The target was the sulfur carrier protein ThiS from a Brevibacterium species: MTRSASTPRAAHSPSIVLNGERRELTTSSALDLVAEVTGRQLHSDGTPADGGRLGIAVAVDGEVIRRGMWSDFTLSDGHTVDIVTAVQGG

The starting design was an 85-residue minibinder: PIIVKLPGDDDEEYELVDVIEKNGLIFYTLRDEDGELILAVAQIKDDELHLFYDPDNGEQYSVTKEVKPDELDAEYYLFIAPANQ

Predicted structure:
Amino acid sequence: MTRSASTPRAAHSPSIVLNGERRELTTSSALDLVAEVTGRQLHSDGTPADGGRLGIAVAVDGEVIRRGMWSDFTLSDGHTVDIVTAVQGG
Amino acid sequence: PIIVKLPGDDDEEYELVDVIEKNGLIFYTLRDEDGELILAVAQIKDDELHLFYDPDNGEQYSVTKEVKPDELDAEYYLFIAPANQ
């Protein structure tokens, strides 16, 4: 008797496309992702803990996420996230 | 250099440093008079210009203005046109 080979698949790990590269989704909020990506310490409203200018913009699926809403924005599998940092050219 | 003024920030002039287009958004890196950098983001949606910038505590503007892609005001043209010669 041949037995049916039925193997349950584990749930796939959630992933996003961050700045054009797929990566595993390791945070739940846009705020946490920004802090991870930039290395910045941020208050819950997205302001930098050091009191300087932030210089960061976030968009998800082509829509800008305002800084005050980062903590409330939940990232999901399949989101396309753009995090852009103001950097000097020279 | 290209000098930019942001709506609602009448007292400060910014130098346009860089322009990046991603996923239908245009990101402008601006330098203030103290040399600090900020970002302003422009999105054209349904013929309206949505301008987002965050020089202070996360306050942002959504500039609700009907804008056709080829009939922009000079001010908003500076935000939308690439920084090229």

The site on ThiS combined a nonpolar patch (Ala57, Val64, Val84 and Ala86) with charged neighbors, including Arg53, Arg66, Arg67 and Asp82. The binder met it mainly with side chains projecting from its strands. Each variant was made from the best design so far, called the reference, and compared with it. All structures and binding outcomes were computed, with none tested by experiment.

Swapping in R31P/V41I/K45M left a far weaker predicted binder. The binder's Val41 had rested against target Val64, and its Lys45 had formed a salt bridge with target Glu63. Methionine cannot keep that pairing, and proline at 31 may have disrupted a strand, but the variant yielded no reliable model of the complex to show the cause.

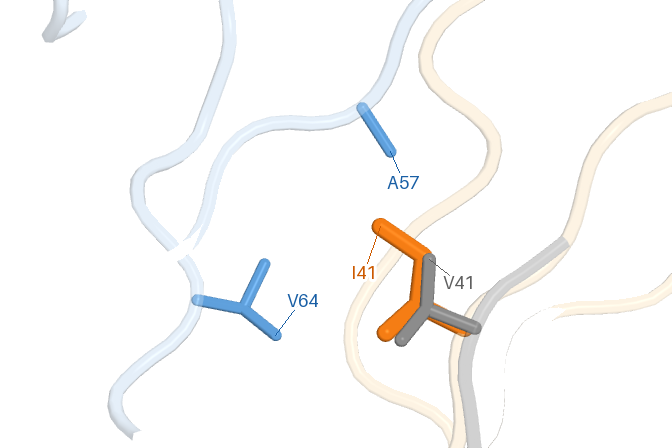
V41I is shown near target Ala57 and Val64, with the old side chain gray, the new one orange and target residues blue. Here and below, any dashes link polar atoms that lie close in one sampled model; the discussion ignores those that don't recur across predictions.

L39I/Q43E/D54E/Q60E seemed to help predicted binding, and this variant became the reference. The binder's Glu60 still lay against target Arg66, but added a salt bridge to it and a hydrogen bond to the backbone of Arg67. Binder Glu54 preserved the pairing with target Arg67, and binder Asp56 gained one with target Arg53. Meanwhile, the binder's Ile39 touched less of the nonpolar patch than leucine had, and its residue 43 lost a hydrogen bond to target Gly62. Better charge matching plausibly outweighed these losses, although no mutation was tested alone.

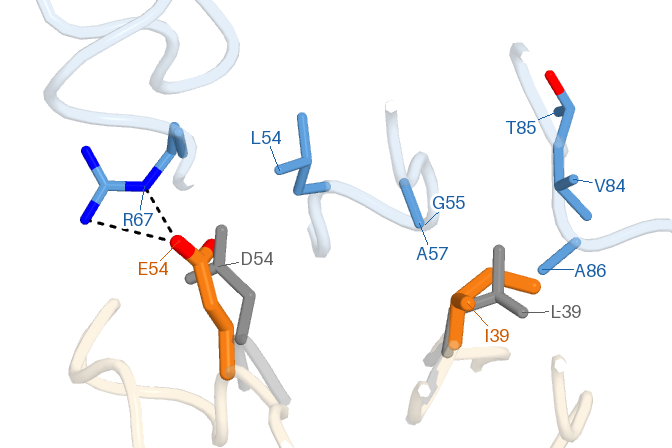
L39I and D54E are shown with target Ala57, Arg67, Thr85 and Ala86.

In the presence of Y14K/L25I/E43D/E54D, modeled binding appeared diminished. Binder Ile25 kept leucine's contacts with target Gly62 and Val64 and added Glu63. The binder's shorter Asp54 retained its salt bridge to target Arg67 but no longer packed against it, one possible cost among otherwise modest changes.

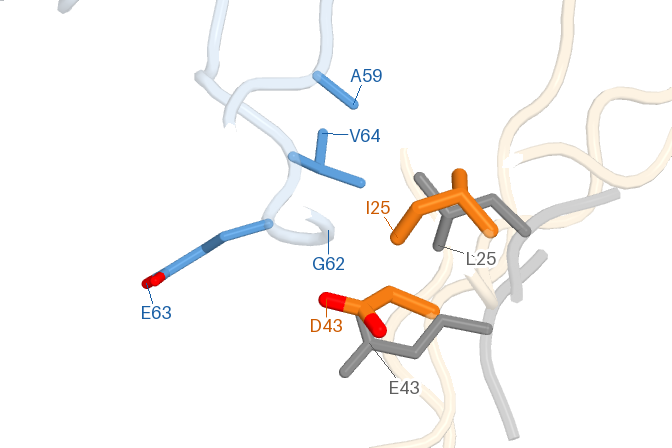
L25I and E43D are shown beside target Gly62, Glu63 and Val64.

The predictions made E12Y/E36Y/I38W/G58Y a loser for binding by a wide margin. The new rings at binder positions 36 and 38 still lay against target Arg53, but that arginine lost its salt bridges to binder residues 12, 32 and 56. Replacing the binder's Gly58 also removed a backbone hydrogen bond to target Arg67. Aromatic bulk was apparently a poor substitute for this polar network.

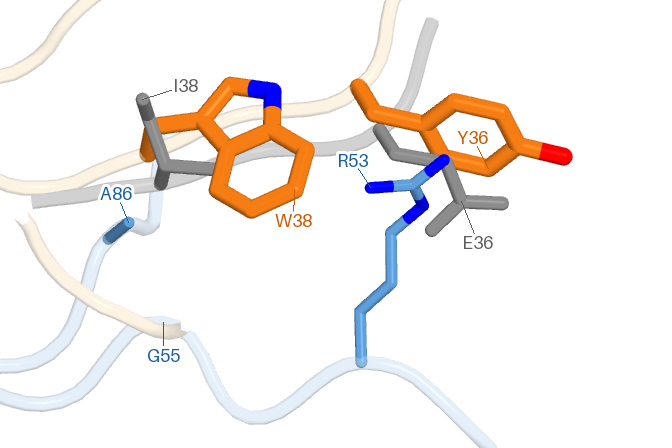
I38W and E36Y are shown with target Arg53, Gly55 and Ala86.

Benchmarked against the reference, F52Y/D56E/S62V ranked about equally for predicted binding and was not retained. Binder Tyr52 met target Val64 as phenylalanine had, and binder position 62 made no lasting contact in either form. Binder Glu56 lost the aspartate's salt bridge to target Arg53, suggesting that this particular pair was dispensable.

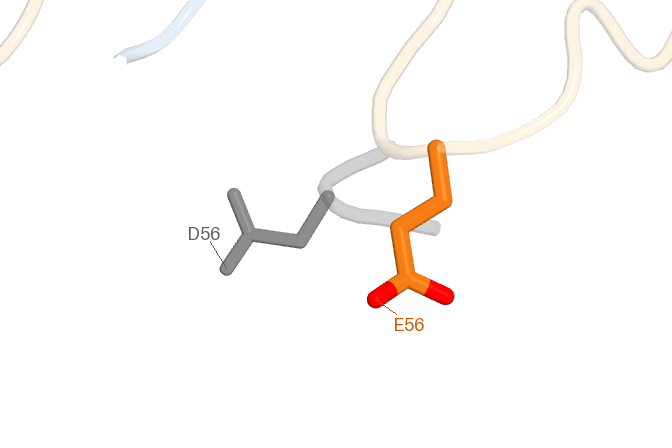
D56E is shown with the old binder laid onto the new pose and no target residue close enough to draw.

Under Y14V/F52L/E60D, computed binding was worse. Binder Leu52 still reached target Val64, while binder Val14 gave up only a glancing contact with target Arg53. Binder Asp60 kept the salt bridge to target Arg66 but lost the hydrogen bond to the Arg67 backbone, which suggested that reach mattered here as well as charge.

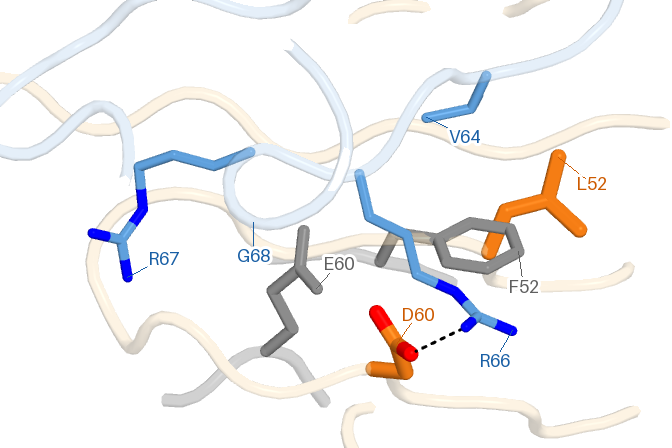
E60D and F52L are shown with target Val64, Arg66 and Arg67.

Introducing K22R/E36R/I39R left the binder far weaker in the prediction, with no dependable bound arrangement. Its Ile39 had sat on target Ala57, Thr85 and Ala86, where a long, charged side chain would be hard to bury. Binder Arg36 also put a positive charge where glutamate had lain against target Arg53. Either could have contributed.

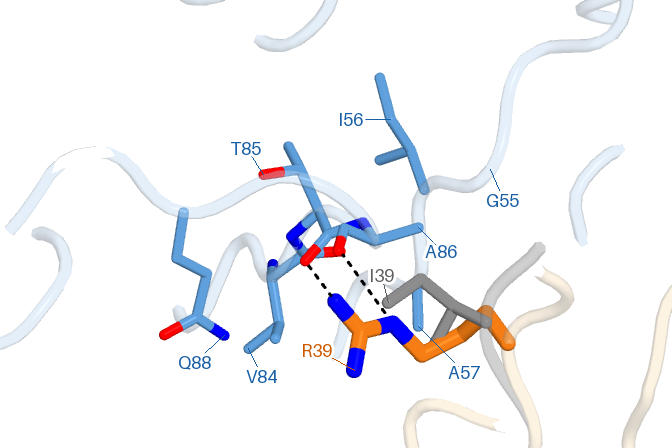
I39R is shown with target Ala57, Val84, Thr85 and Ala86.

I20W/K22L/E43V seemed to hurt predicted binding severely. Binder Trp20 made fuller contact with target Val84, and binder Leu22 stayed against target Asp82. However, the binder's Phe27 lost its packing with target Ala57, and its Gly58 lost the hydrogen bond to target Arg67. The large indole may have gained local contact by disturbing the wider fit.

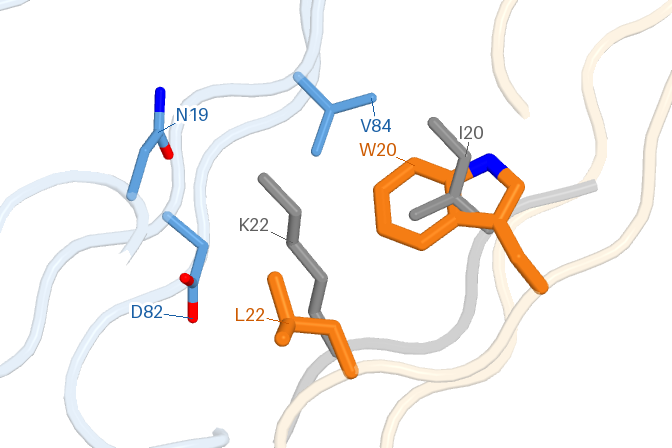
K22L and I20W are shown near target Asn19, Asp82 and Val84.

With E12K/K22V/L37E/D56I present, modeled binding appeared reduced. The binder's Leu37 had lain along target Ala86, Val87 and Gln88, whereas glutamate offered only a hydrogen bond to the Val87 backbone. Binder positions 12 and 56 also surrendered their salt bridges to target Arg53, so both lost packing and lost charge pairing were plausible causes.

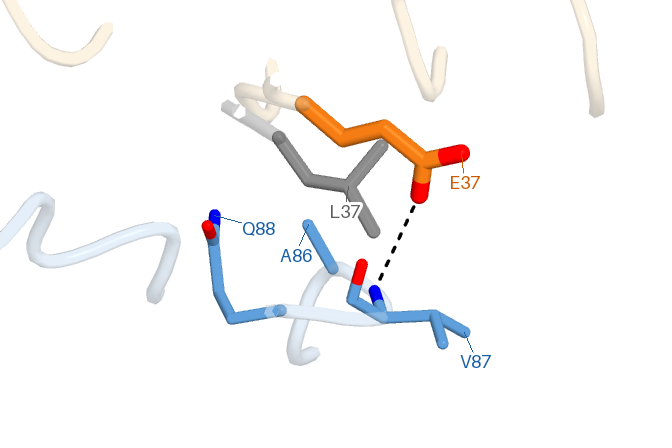
L37E is shown beside target Ala86, Val87 and Gln88.

K22I/N23R/P55D was a predicted winner for binding and became the reference. The binder's Asn23 had hydrogen-bonded to target Asp82; arginine formed a salt bridge there and also leaned on target Thr80, while binder Ile22 remained against Asp82. The binder's Asp55 and Glu36 gained backbone-mediated hydrogen bonds with target Arg53. These gains apparently outweighed the loss of binder Asp56's salt bridge to that arginine and of binder Glu54's packing against target Arg67.

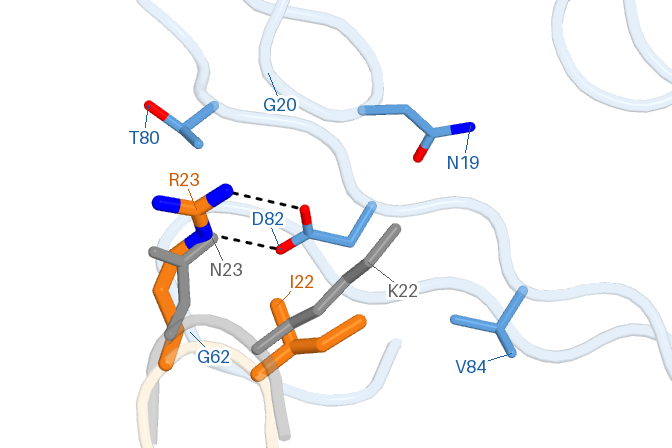
N23R and K22I are shown with target Thr80, Asp82 and Val84.

Against this reference, I38V/F52Y/L78N ranked higher for predicted binding and was carried forward in its place. Binder Val38 still touched target Arg53, binder Tyr52 still covered target Val64 and Arg66, and position 78, in the binder's helix, had no stable target contact. Binder Glu36 lost its new hydrogen bond. The contacts did not explain the improvement.

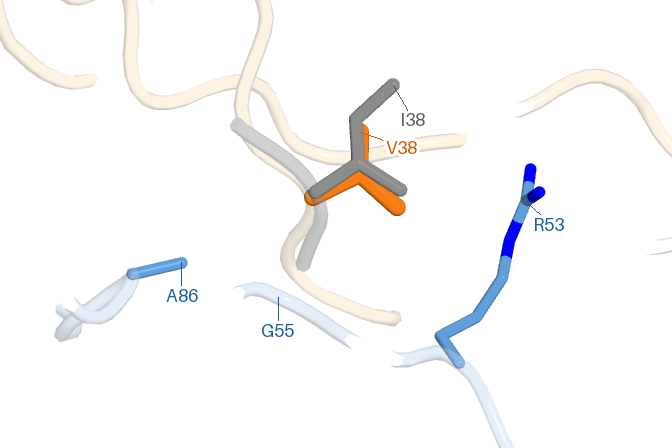
I38V is shown near target Arg53, Gly55 and Ala86.

Under I22F/F27Y/E60M, computed binding was much worse. Binder Phe22 lay against target Asp82, and binder Tyr27 preserved the contacts with target Ala57 and Val84. The clearest loss was at binder position 60, where glutamate had accepted hydrogen bonds from the backbone of target Arg67 and Gly68. Methionine, lacking a carboxylate, kept only packing against Arg67.

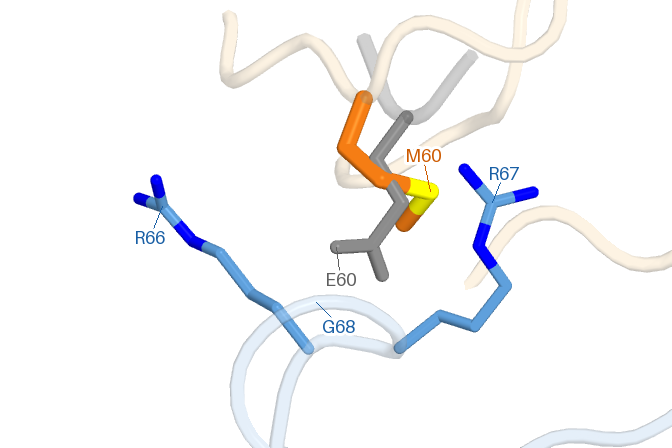
E60M is shown with target Arg66, Arg67 and Gly68.

Swapping in F27W/R31L/V38Y gave a weaker predicted binder. Its Trp27 reached beyond target Ala57 and Val84 to Val58, Ala59 and Asp82, and new polar contacts formed elsewhere. Yet binder Thr29 parted from target Ala86, and binder Ile39 from target Gly55. The larger side chains at 27 and 38 may have kept their neighbors from seating closely.

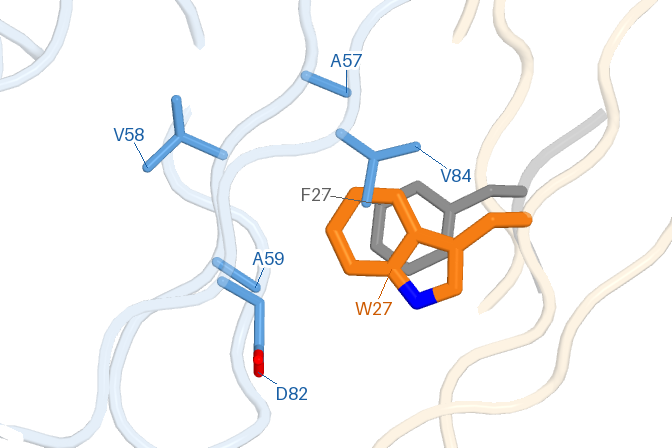
F27W is shown with target Ala57, Val58, Ala59, Asp82 and Val84.

Y14F/F27Y/T29S seemed to hurt modeled binding. The binder's Tyr27 and Ser29 retained their partners, but its Glu36 lost contact with target Arg53. Its Glu43, which in the reference now lay against target Val64 and bonded to its backbone, lost both interactions. Adding a hydroxyl at 27 and removing a methyl at 29 may have suited the nonpolar patch less well.

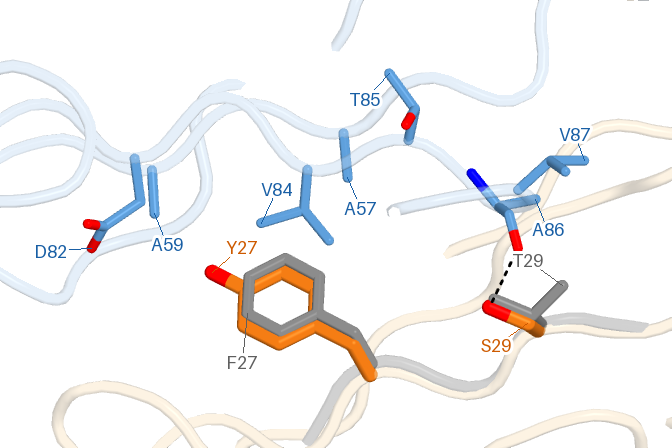
F27Y and T29S are shown near target Ala57, Val84 and Ala86.

In the presence of V17A/L25W/E43R/D55N, predicted binding appeared greatly diminished, and the binder could not be placed with confidence. Its Leu25 and Glu43 had both met target Val64. Enlarging one while reversing the other's charge might have spoiled the fit against that loop, though no trustworthy contacts were available to confirm it.

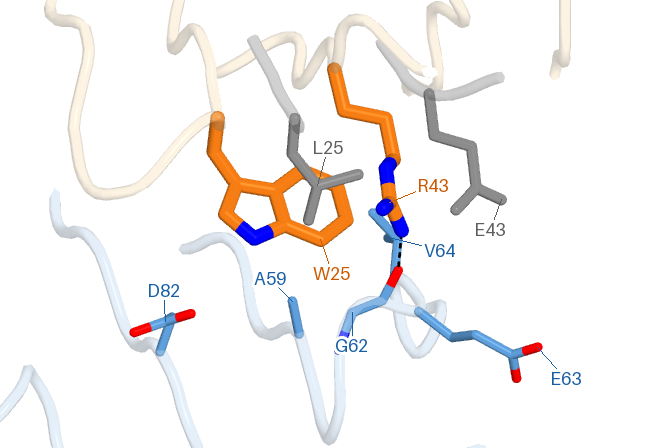
L25W and E43R are shown with target Gly62, Glu63 and Val64.

R23S/E59D/E60F was a heavy loser in predicted binding. Binder Ser23 offered target Asp82 a hydrogen bond in place of a salt bridge and no longer reached Thr80. Binder Phe60 rested on target Arg66 without glutamate's bonds to the adjoining backbone. The return of the salt bridge between binder Asp56 and target Arg53 evidently did not compensate.

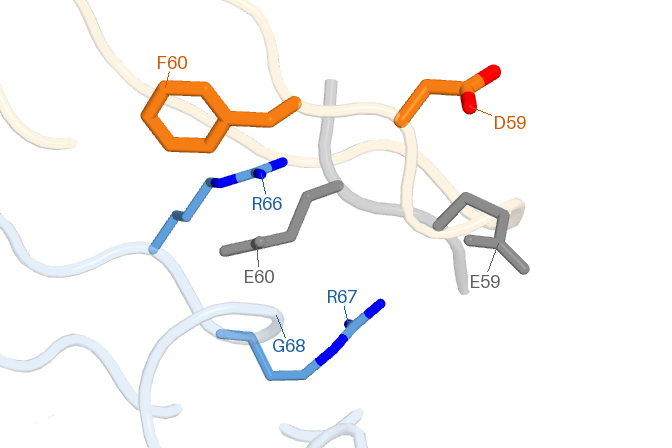
E60F and E59D are shown beside target Arg66, Arg67 and Gly68.

Compared with the reference, L25Y/E43V/E54Q ranked far lower for computed binding. Binder Tyr25 gained a hydrogen bond to the backbone of target Gly62, and binder Gln54 gained one to target Arg67. However, binder positions 25 and 43 both left target Val64, and the binder's Arg23, Tyr52 and Asp55 lost contacts with target Thr80, Arg66 and Arg53, respectively. Such scattered losses suggested a shift across the interface.

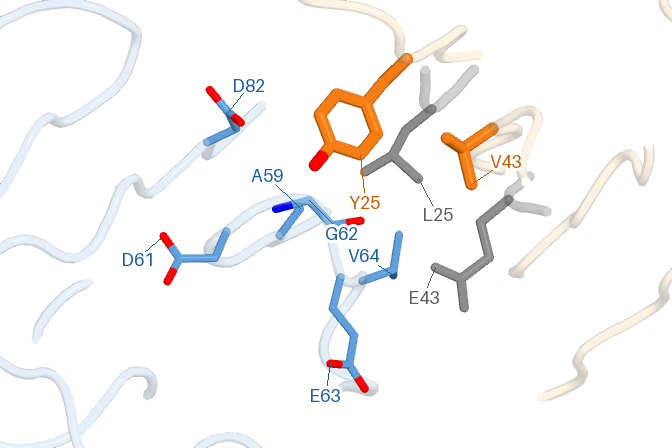
L25Y and E43V are shown with target Ala59, Gly62 and Val64.

The best design overall carried K22I/N23R/I38V/L39I/Q43E/F52Y/D54E/P55D/Q60E/L78N. It had a confidently modeled interface and was predicted to bind far better than the starting design.

Its sequence was: PIIVKLPGDDDEEYELVDVIEIRGLIFYTLRDEDGELVIAVAEIKDDELHLYYEDDNGEEYSVTKEVKPDELDAEYYNFIAPANQ

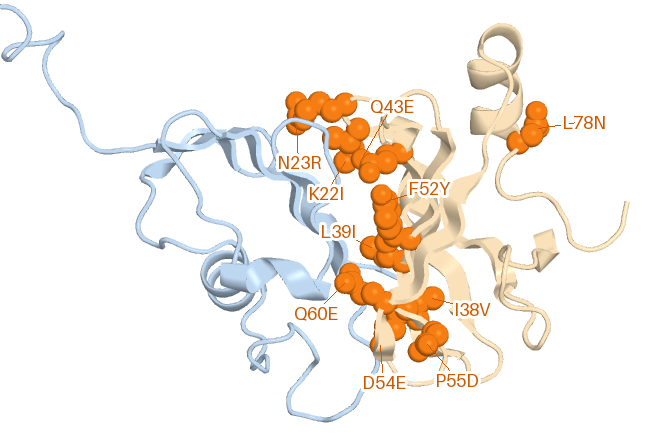
The whole final complex is shown with the target pale blue, the binder pale orange and side chains that differ from the start as orange spheres.

The predictions favored a largely nonpolar binder face built from moderately sized side chains. The binder's Phe27, Thr29, Leu37 and Ile39 covered target Ala57 and the stretch from Val84 to Gln88, while its Leu25, Val41 and an aromatic residue at 52 gathered around target Val64. At the edges, the favored design used long polar side chains: Arg23 for target Asp82 and Thr80, Glu43 for the backbone of target Val64, and Glu60 for target Arg66 and the backbone of Arg67 and Gly68. Target Arg53 was met by the binder's acidic Asp32, Glu36 and Asp55 and its compact Val38.

Because mutations came in groups, the cautions for individual binder positions remained inferences. The predictions disfavored variants that shortened Glu60 or made it nonpolar, placed charge at 37 or 39, stripped several acidic partners from target Arg53, or put tyrosine or tryptophan at 25, 27 or 38. They favored keeping the whole face seated over adding contacts at any one spot.